Target: a bacterial RNA helicase, possibly a single domain of it: MKPNDVAAWMLALIEREGCLYQDDVVDYLVKQDAEELLRENADGNLVVGTQVLTAFRKLTESDVVWVKPDRYWRFRVAEDEPGREARG

Starting nanobody (VHH), numbered sequentially along the chain: QVQLVESGGGMVQPGGSLRLSCAASGFTISDYLMSWVRRAPGKGPEWVSYISRRLGKTLYADSVKGRFTISRDNAKNTLYLQMNSLKPEDTALYYCARLNLYNILQGYWGQGTQVTVSS

All structures and binding effects here are computed predictions, not measurements.

## Step 1: Tyr102

The binder takes phenylalanine in place of Tyr102, a CDR3 residue that hydrogen-bonds to target Glu17. Predicted affinity stays about the same, and the starting design remains the running best. Phe102 loses the bond but rests against target Arg16, which may compensate.

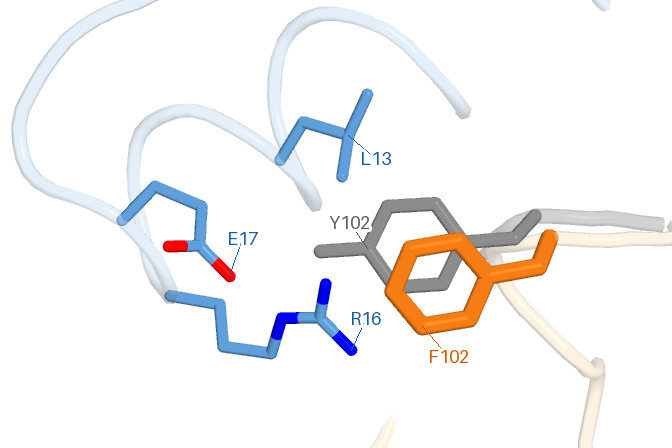
Phenylalanine (orange) in place of Tyr102 (gray), with target Leu13, Arg16 and Glu17 (blue). Dashes in these pictures mark polar contacts in a single prediction; the description keeps to bonds found in a majority of the models.

## Step 2: Arg54

CDR2 receives isoleucine in place of Arg54, which lies against target Glu15 and bonds to it through the backbone. This mutant is expected to bind more avidly and becomes the running best. Ile54 keeps both contacts, so they leave the gain unexplained, though a backbone hydrogen bond has no need of arginine's charge.

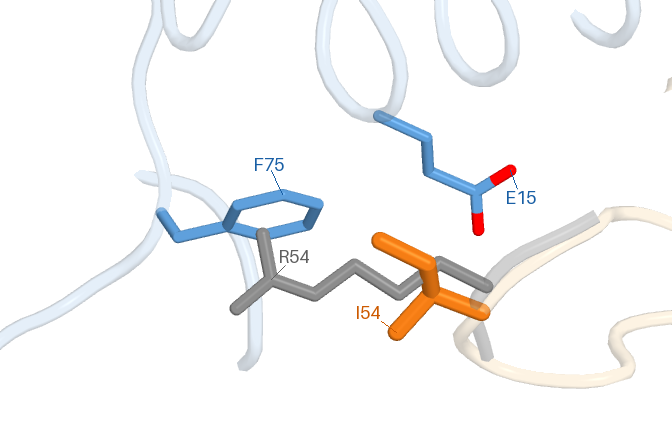
Isoleucine in place of Arg54, with target Glu15 and Phe75.

## Step 3: Tyr32

The mutation is histidine in place of Tyr32, a CDR1 residue that grazes target Arg16. It yields a binder predicted to grip about as firmly, and tyrosine stays. His32 makes no lasting target contact, suggesting that little depends on this ring.

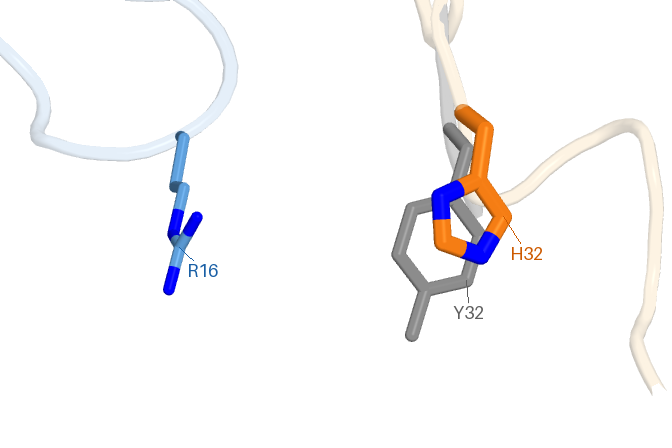
Histidine in place of Tyr32, with target Arg16.

## Step 4: Leu33 and Thr58

This step pairs tyrosine in place of Leu33 (CDR1) with isoleucine in place of Thr58 (CDR2). Leu33 sits against target Ala12, while Thr58 only brushes target Leu59. Relative to the running best, the pair greatly weakens the predicted association and is discarded. No reliable binding arrangement emerges. Tyrosine may be too bulky against the target helix, but neither mutation is tested alone.

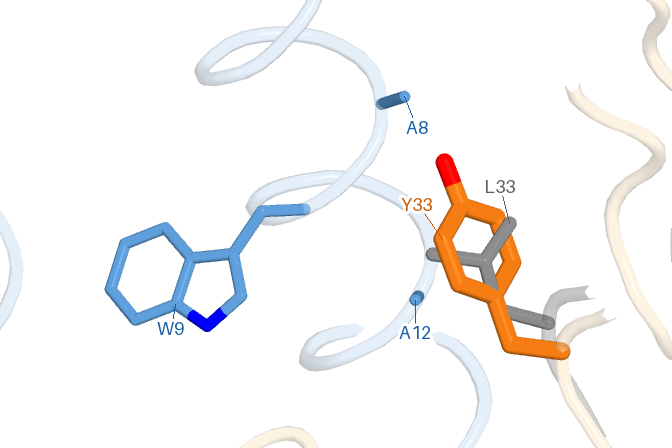
Tyrosine in place of Leu33, with target Ala8, Trp9 and Ala12.

## Step 5: Tyr50

Next comes phenylalanine in place of Tyr50, a CDR2 residue that covers target Asp5 and Ala8 and hydrogen-bonds to Asp5. The variant is dropped, with worse predicted binding. Its placement on the target is uncertain, but the missing hydroxyl, a donor to the aspartate, is the likely cause.

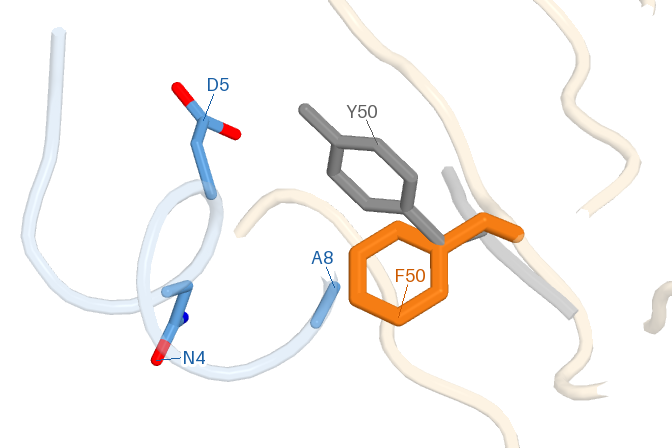
Phenylalanine in place of Tyr50, with target Asn4, Asp5 and Ala8.

## Step 6: Arg53

CDR2 takes alanine in place of Arg53, which makes two hydrogen bonds with target Glu15, one through its own backbone and one to the glutamate's. Computed affinity improves, making this the running best. Ala53 keeps only the first bond. The contacts do not explain the gain, though shedding a flexible, positive side chain near target Arg16 may help.

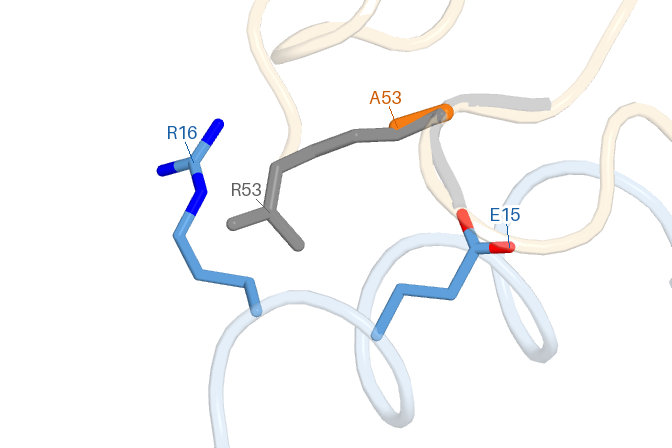
Alanine in place of Arg53, with target Glu15 and Arg16.

## Step 7: Leu33

The binder gets tryptophan in place of Leu33, which rests on target Ala8 and Ala12. Predicted affinity goes down sharply, so leucine stays. Trp33 additionally reaches target Leu11 and hydrogen-bonds to Glu15, and binder Ile104 picks up target Asp5 and Trp9. However, binder Ser52 and Ala53 lose their bonds to Glu15, and Ser52 leaves Leu11. The large ring seems to make its contacts at CDR2's expense.

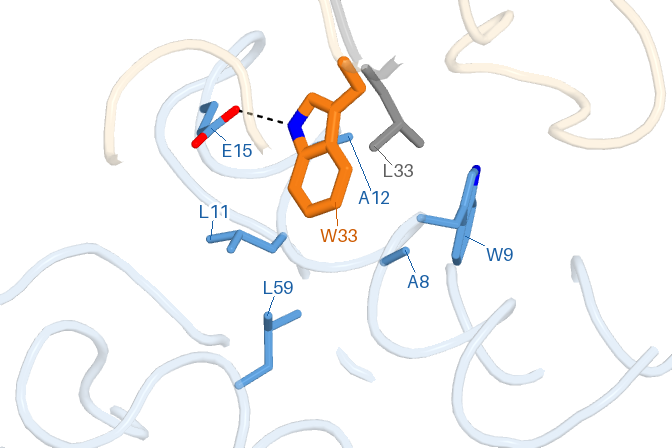
Tryptophan in place of Leu33, with target Ala8, Leu11, Ala12 and Glu15.

## Step 8: Tyr50 and Ile54

CDR2 carries histidine in place of Tyr50, the partner of target Asp5 and Ala8, and tyrosine in place of Ile54, which contacts target Glu15. The mutant is expected to bind less avidly and is set aside. His50 still bonds to Asp5 but packs only against Ala8, while Tyr54 preserves the Glu15 contacts. Target Arg16 trades binder Leu101 for Tyr32. Histidine's smaller ring may fit less well, though either mutation could be responsible.

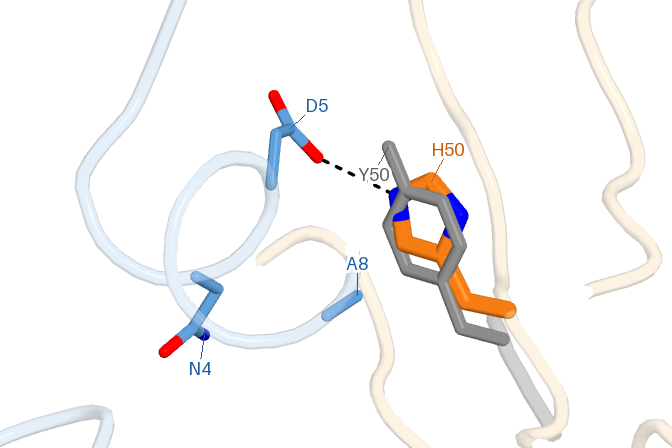
Histidine in place of Tyr50, with target Asn4, Asp5 and Ala8.

## Step 9: Tyr50

This step puts threonine in place of Tyr50, the binder's ring over target Asp5 and Ala8. The resulting binder is predicted to grip far less firmly and is not kept. It finds no dependable position on the target. Threonine has a hydroxyl, but is probably too short to reach Asp5 or replace the ring's packing.

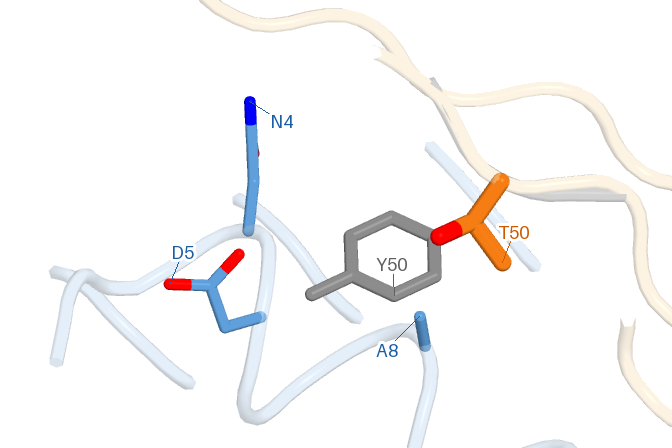
Threonine in place of Tyr50, laid onto the earlier design's pose, with target Asn4, Asp5 and Ala8.

## Step 10: Tyr50

Phenylalanine in place of Tyr50 returns, now alongside binder Ala53, where the tyrosine still bonds to target Asp5 and touches Ala8. Relative to the running best, it weakens the modelled association and is rejected. This time the ring visibly keeps its packing against both residues and lacks only the hydrogen bond, which points to the hydroxyl's value.

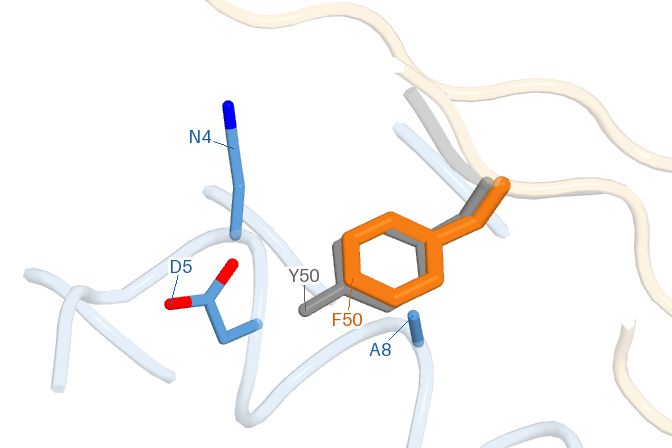
Phenylalanine in place of Tyr50, with target Asn4, Asp5 and Ala8.

## Step 11: Lys57

CDR2 receives arginine in place of Lys57, which lies along target Leu11 and Leu59 and forms salt bridges with Glu61 and Asp63. The prediction is no real gain or loss, and lysine stays. Arg57 retains those contacts, adding packing against Glu61 and a hydrogen bond to target Leu59's backbone. Either long, positive side chain appears to suit this acidic patch.

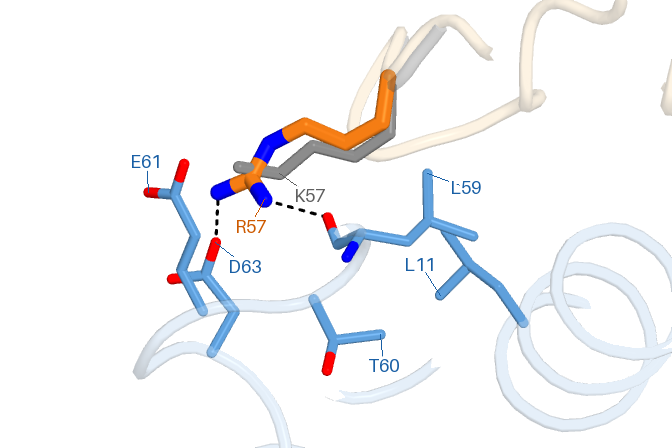
Arginine in place of Lys57, with target Leu11, Leu59, Glu61 and Asp63.

## Step 12: Leu55

The mutation is phenylalanine in place of Leu55, a CDR2 residue that touches target Asp63 and Phe75 and bonds through its backbone to Glu15. Predicted affinity is reduced, so leucine remains. Phe55 keeps the bond and Phe75 but shifts its packing from Asp63 to Glu15. Binder Asp31 gains a backbone bond to target Arg16, while binder Lys57 loses its bridge to target Glu61. The larger ring may disturb that neighboring charge pair.

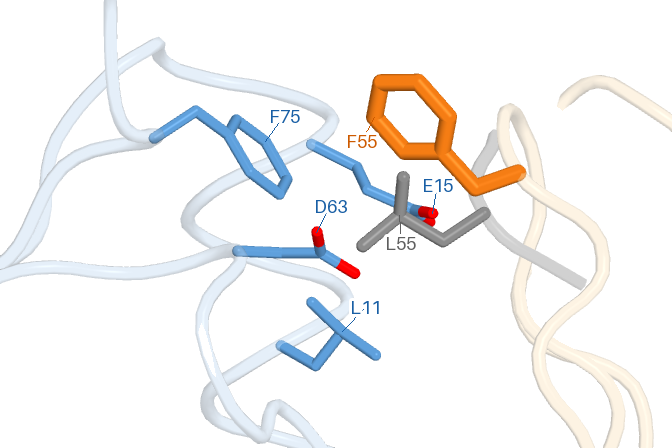
Phenylalanine in place of Leu55, with target Leu11, Glu15, Asp63 and Phe75.

## Step 13: Gly56

CDR2 takes serine in place of Gly56, which scarcely reaches target Glu15. This yields a binder modelled to grip about as firmly, and glycine is retained. Ser56 is equally peripheral, probably explaining the tolerance. Elsewhere, binder Tyr60 loses its backbone bond to target Asn4, and target Arg16 exchanges binder Leu101 for Tyr32.

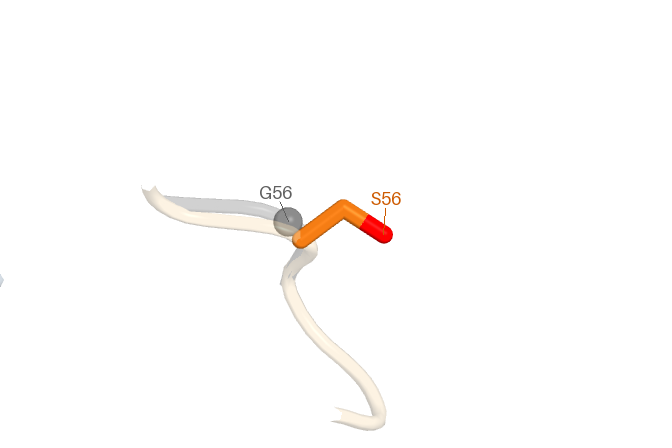
Serine in place of Gly56, with no target residue close enough to draw.

## Step 14: Tyr32 and Leu33

CDR1 carries glutamine in place of Tyr32, which skims target Arg16, and tyrosine in place of Leu33, which meets target Ala8 and Ala12. Predicted affinity falls steeply, and neither mutation is kept. The complex is too uncertain to read contacts from. Every variant with an aromatic residue at binder position 33 has fared badly, making crowding the likeliest cause, though glutamine may contribute.

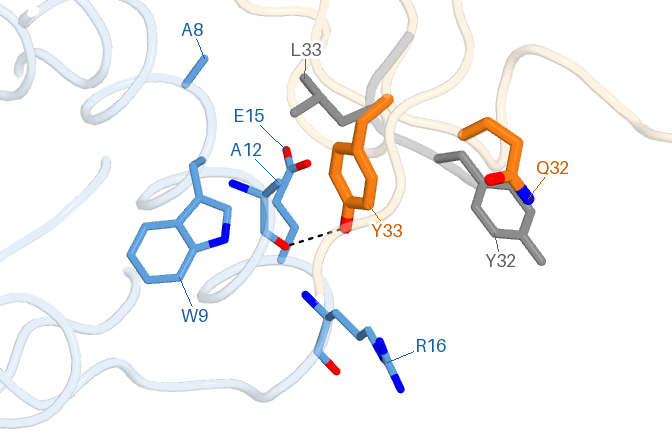
Glutamine in place of Tyr32 and tyrosine in place of Leu33, with target Ala8, Ala12, Glu15 and Arg16.

## Step 15: Tyr102 and Asn103

CDR3 gets glutamate in place of Tyr102 and isoleucine in place of Asn103. Here Tyr102 touches target Leu13 and bonds to Glu17, while Asn103 grazes target Tyr28. The mutant is expected to bind more avidly and becomes the running best. Glu102 forms a salt bridge with target Arg16, Ile103 still only grazes Tyr28, and binder Ile104 gains packing against target Met1, Val6 and Trp9. Both charge pairing and a better-seated loop could help, and the two mutations' effects cannot be separated.

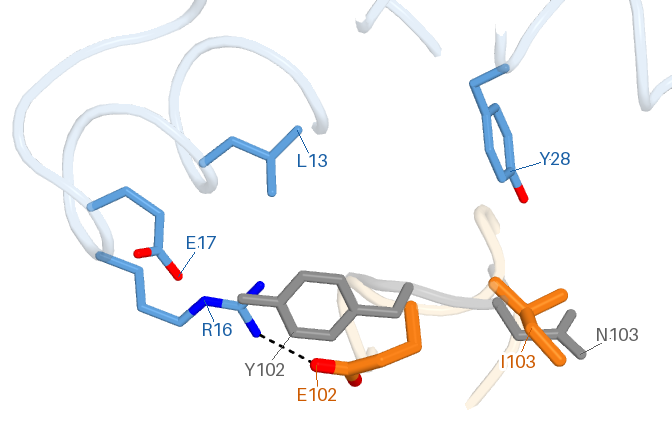
Glutamate in place of Tyr102 and isoleucine in place of Asn103, with target Leu13, Arg16, Glu17 and Tyr28.

## Step 16: Ile104

Next is leucine in place of Ile104, a CDR3 residue nestled among target Met1, Val6, Trp9 and Tyr28, with a backbone bond to Tyr28. The mutation weakens the predicted association and is not carried forward. Leu104 keeps most contacts but swaps Val6 for target Asp5. Isoleucine, branching nearer the backbone, probably fits this hydrophobic patch better.

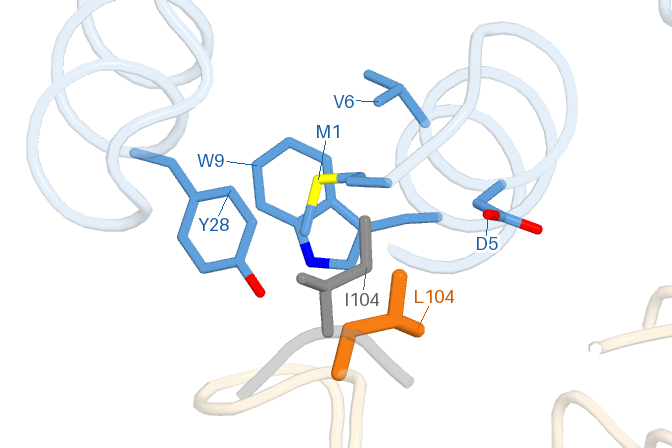
Leucine in place of Ile104, with target Met1, Asp5, Val6, Trp9 and Tyr28.

## Step 17: Ser52

CDR2 receives leucine in place of Ser52, which touches target Leu11 and hydrogen-bonds to Glu15. The variant is dropped, with far worse predicted binding. No trustworthy bound structure results. Leucine cannot supply the side-chain bond and probably crowds the loop around Glu15.

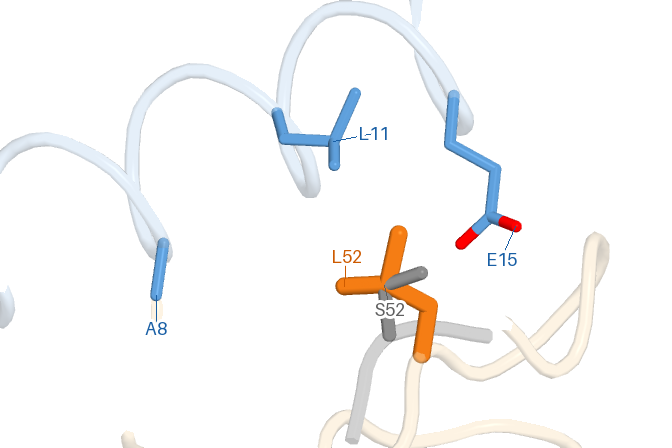
Leucine in place of Ser52, with target Ala8, Leu11 and Glu15.

## Step 18: Lys57

The binder takes tyrosine in place of Lys57, the salt-bridge partner of target Glu61 and Asp63. Computed affinity is greatly reduced, so lysine stays. Tyr57 still meets target Leu11 and Leu59 and hydrogen-bonds to Asp63, but both bridges vanish. Binder Leu55, Leu59 and Glu102 also lose contacts with target Asp63, Ala8 and Arg16, respectively. A neutral hydrogen bond seems a poor substitute for the charge.

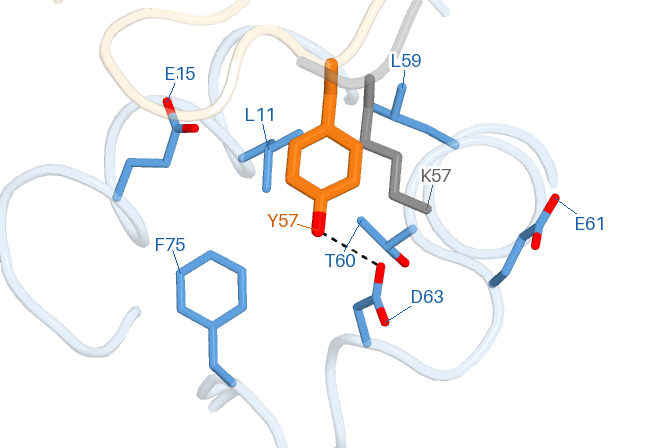
Tyrosine in place of Lys57, with target Leu11, Leu59, Glu61 and Asp63.

## Step 19: Lys57

CDR2 gets serine in place of Lys57, which stretches past target Leu11 and Leu59 to Glu61 and Asp63. Predicted affinity goes down sharply, and the running best stands. Ser57 reaches only target Leu59, touching it and bonding to its backbone. Binder Leu55 picks up Leu11, but CDR3 loses its bridge to target Arg16 and some packing against Val6 and Trp9. Serine apparently lacks both the reach and the charge needed here.

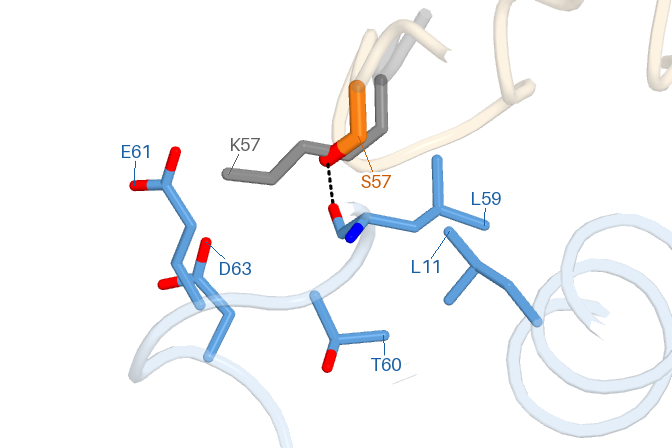
Serine in place of Lys57, with target Leu11, Leu59, Glu61 and Asp63.

## The overall best

The best design comes from step 15, carries Ala53, Ile54, Glu102 and Ile103, and has a confidently modelled interface. It is predicted to bind far better than the start: QVQLVESGGGMVQPGGSLRLSCAASGFTISDYLMSWVRRAPGKGPEWVSYISAILGKTLYADSVKGRFTISRDNAKNTLYLQMNSLKPEDTALYYCARLNLEIILQGYWGQGTQVTVSS

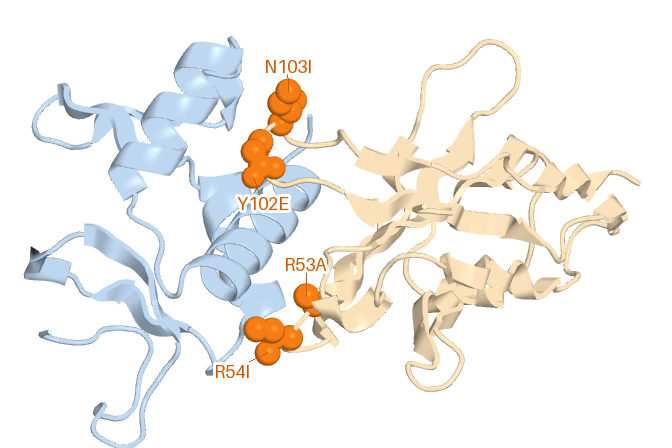
The final complex, with the target pale blue, the binder pale orange and side chains that differ from the start as orange spheres.

## What this target wants

The predictions favor a CDR2 that holds target Glu15 through a small, polar Ser52 and the backbone of residues 53 to 55, where alanine, isoleucine and leucine do best among those tried. Binder position 50 prefers tyrosine's ring and hydroxyl at target Asp5, and position 57 a long, positive side chain for target Glu61 and Asp63. Leucine suits binder position 33 against target Ala8 and Ala12. In CDR3, the models favor Ile104 on the hydrophobic patch around target Trp9, and the Glu102 and Ile103 pair, with the glutamate facing target Arg16.

Binder positions 32 and 56 tolerate the single mutations tried. The predictions argue against aromatic rings at 33 or 55, replacing Tyr50, bulk at 52, neutral residues at 57, and even leucine at 104.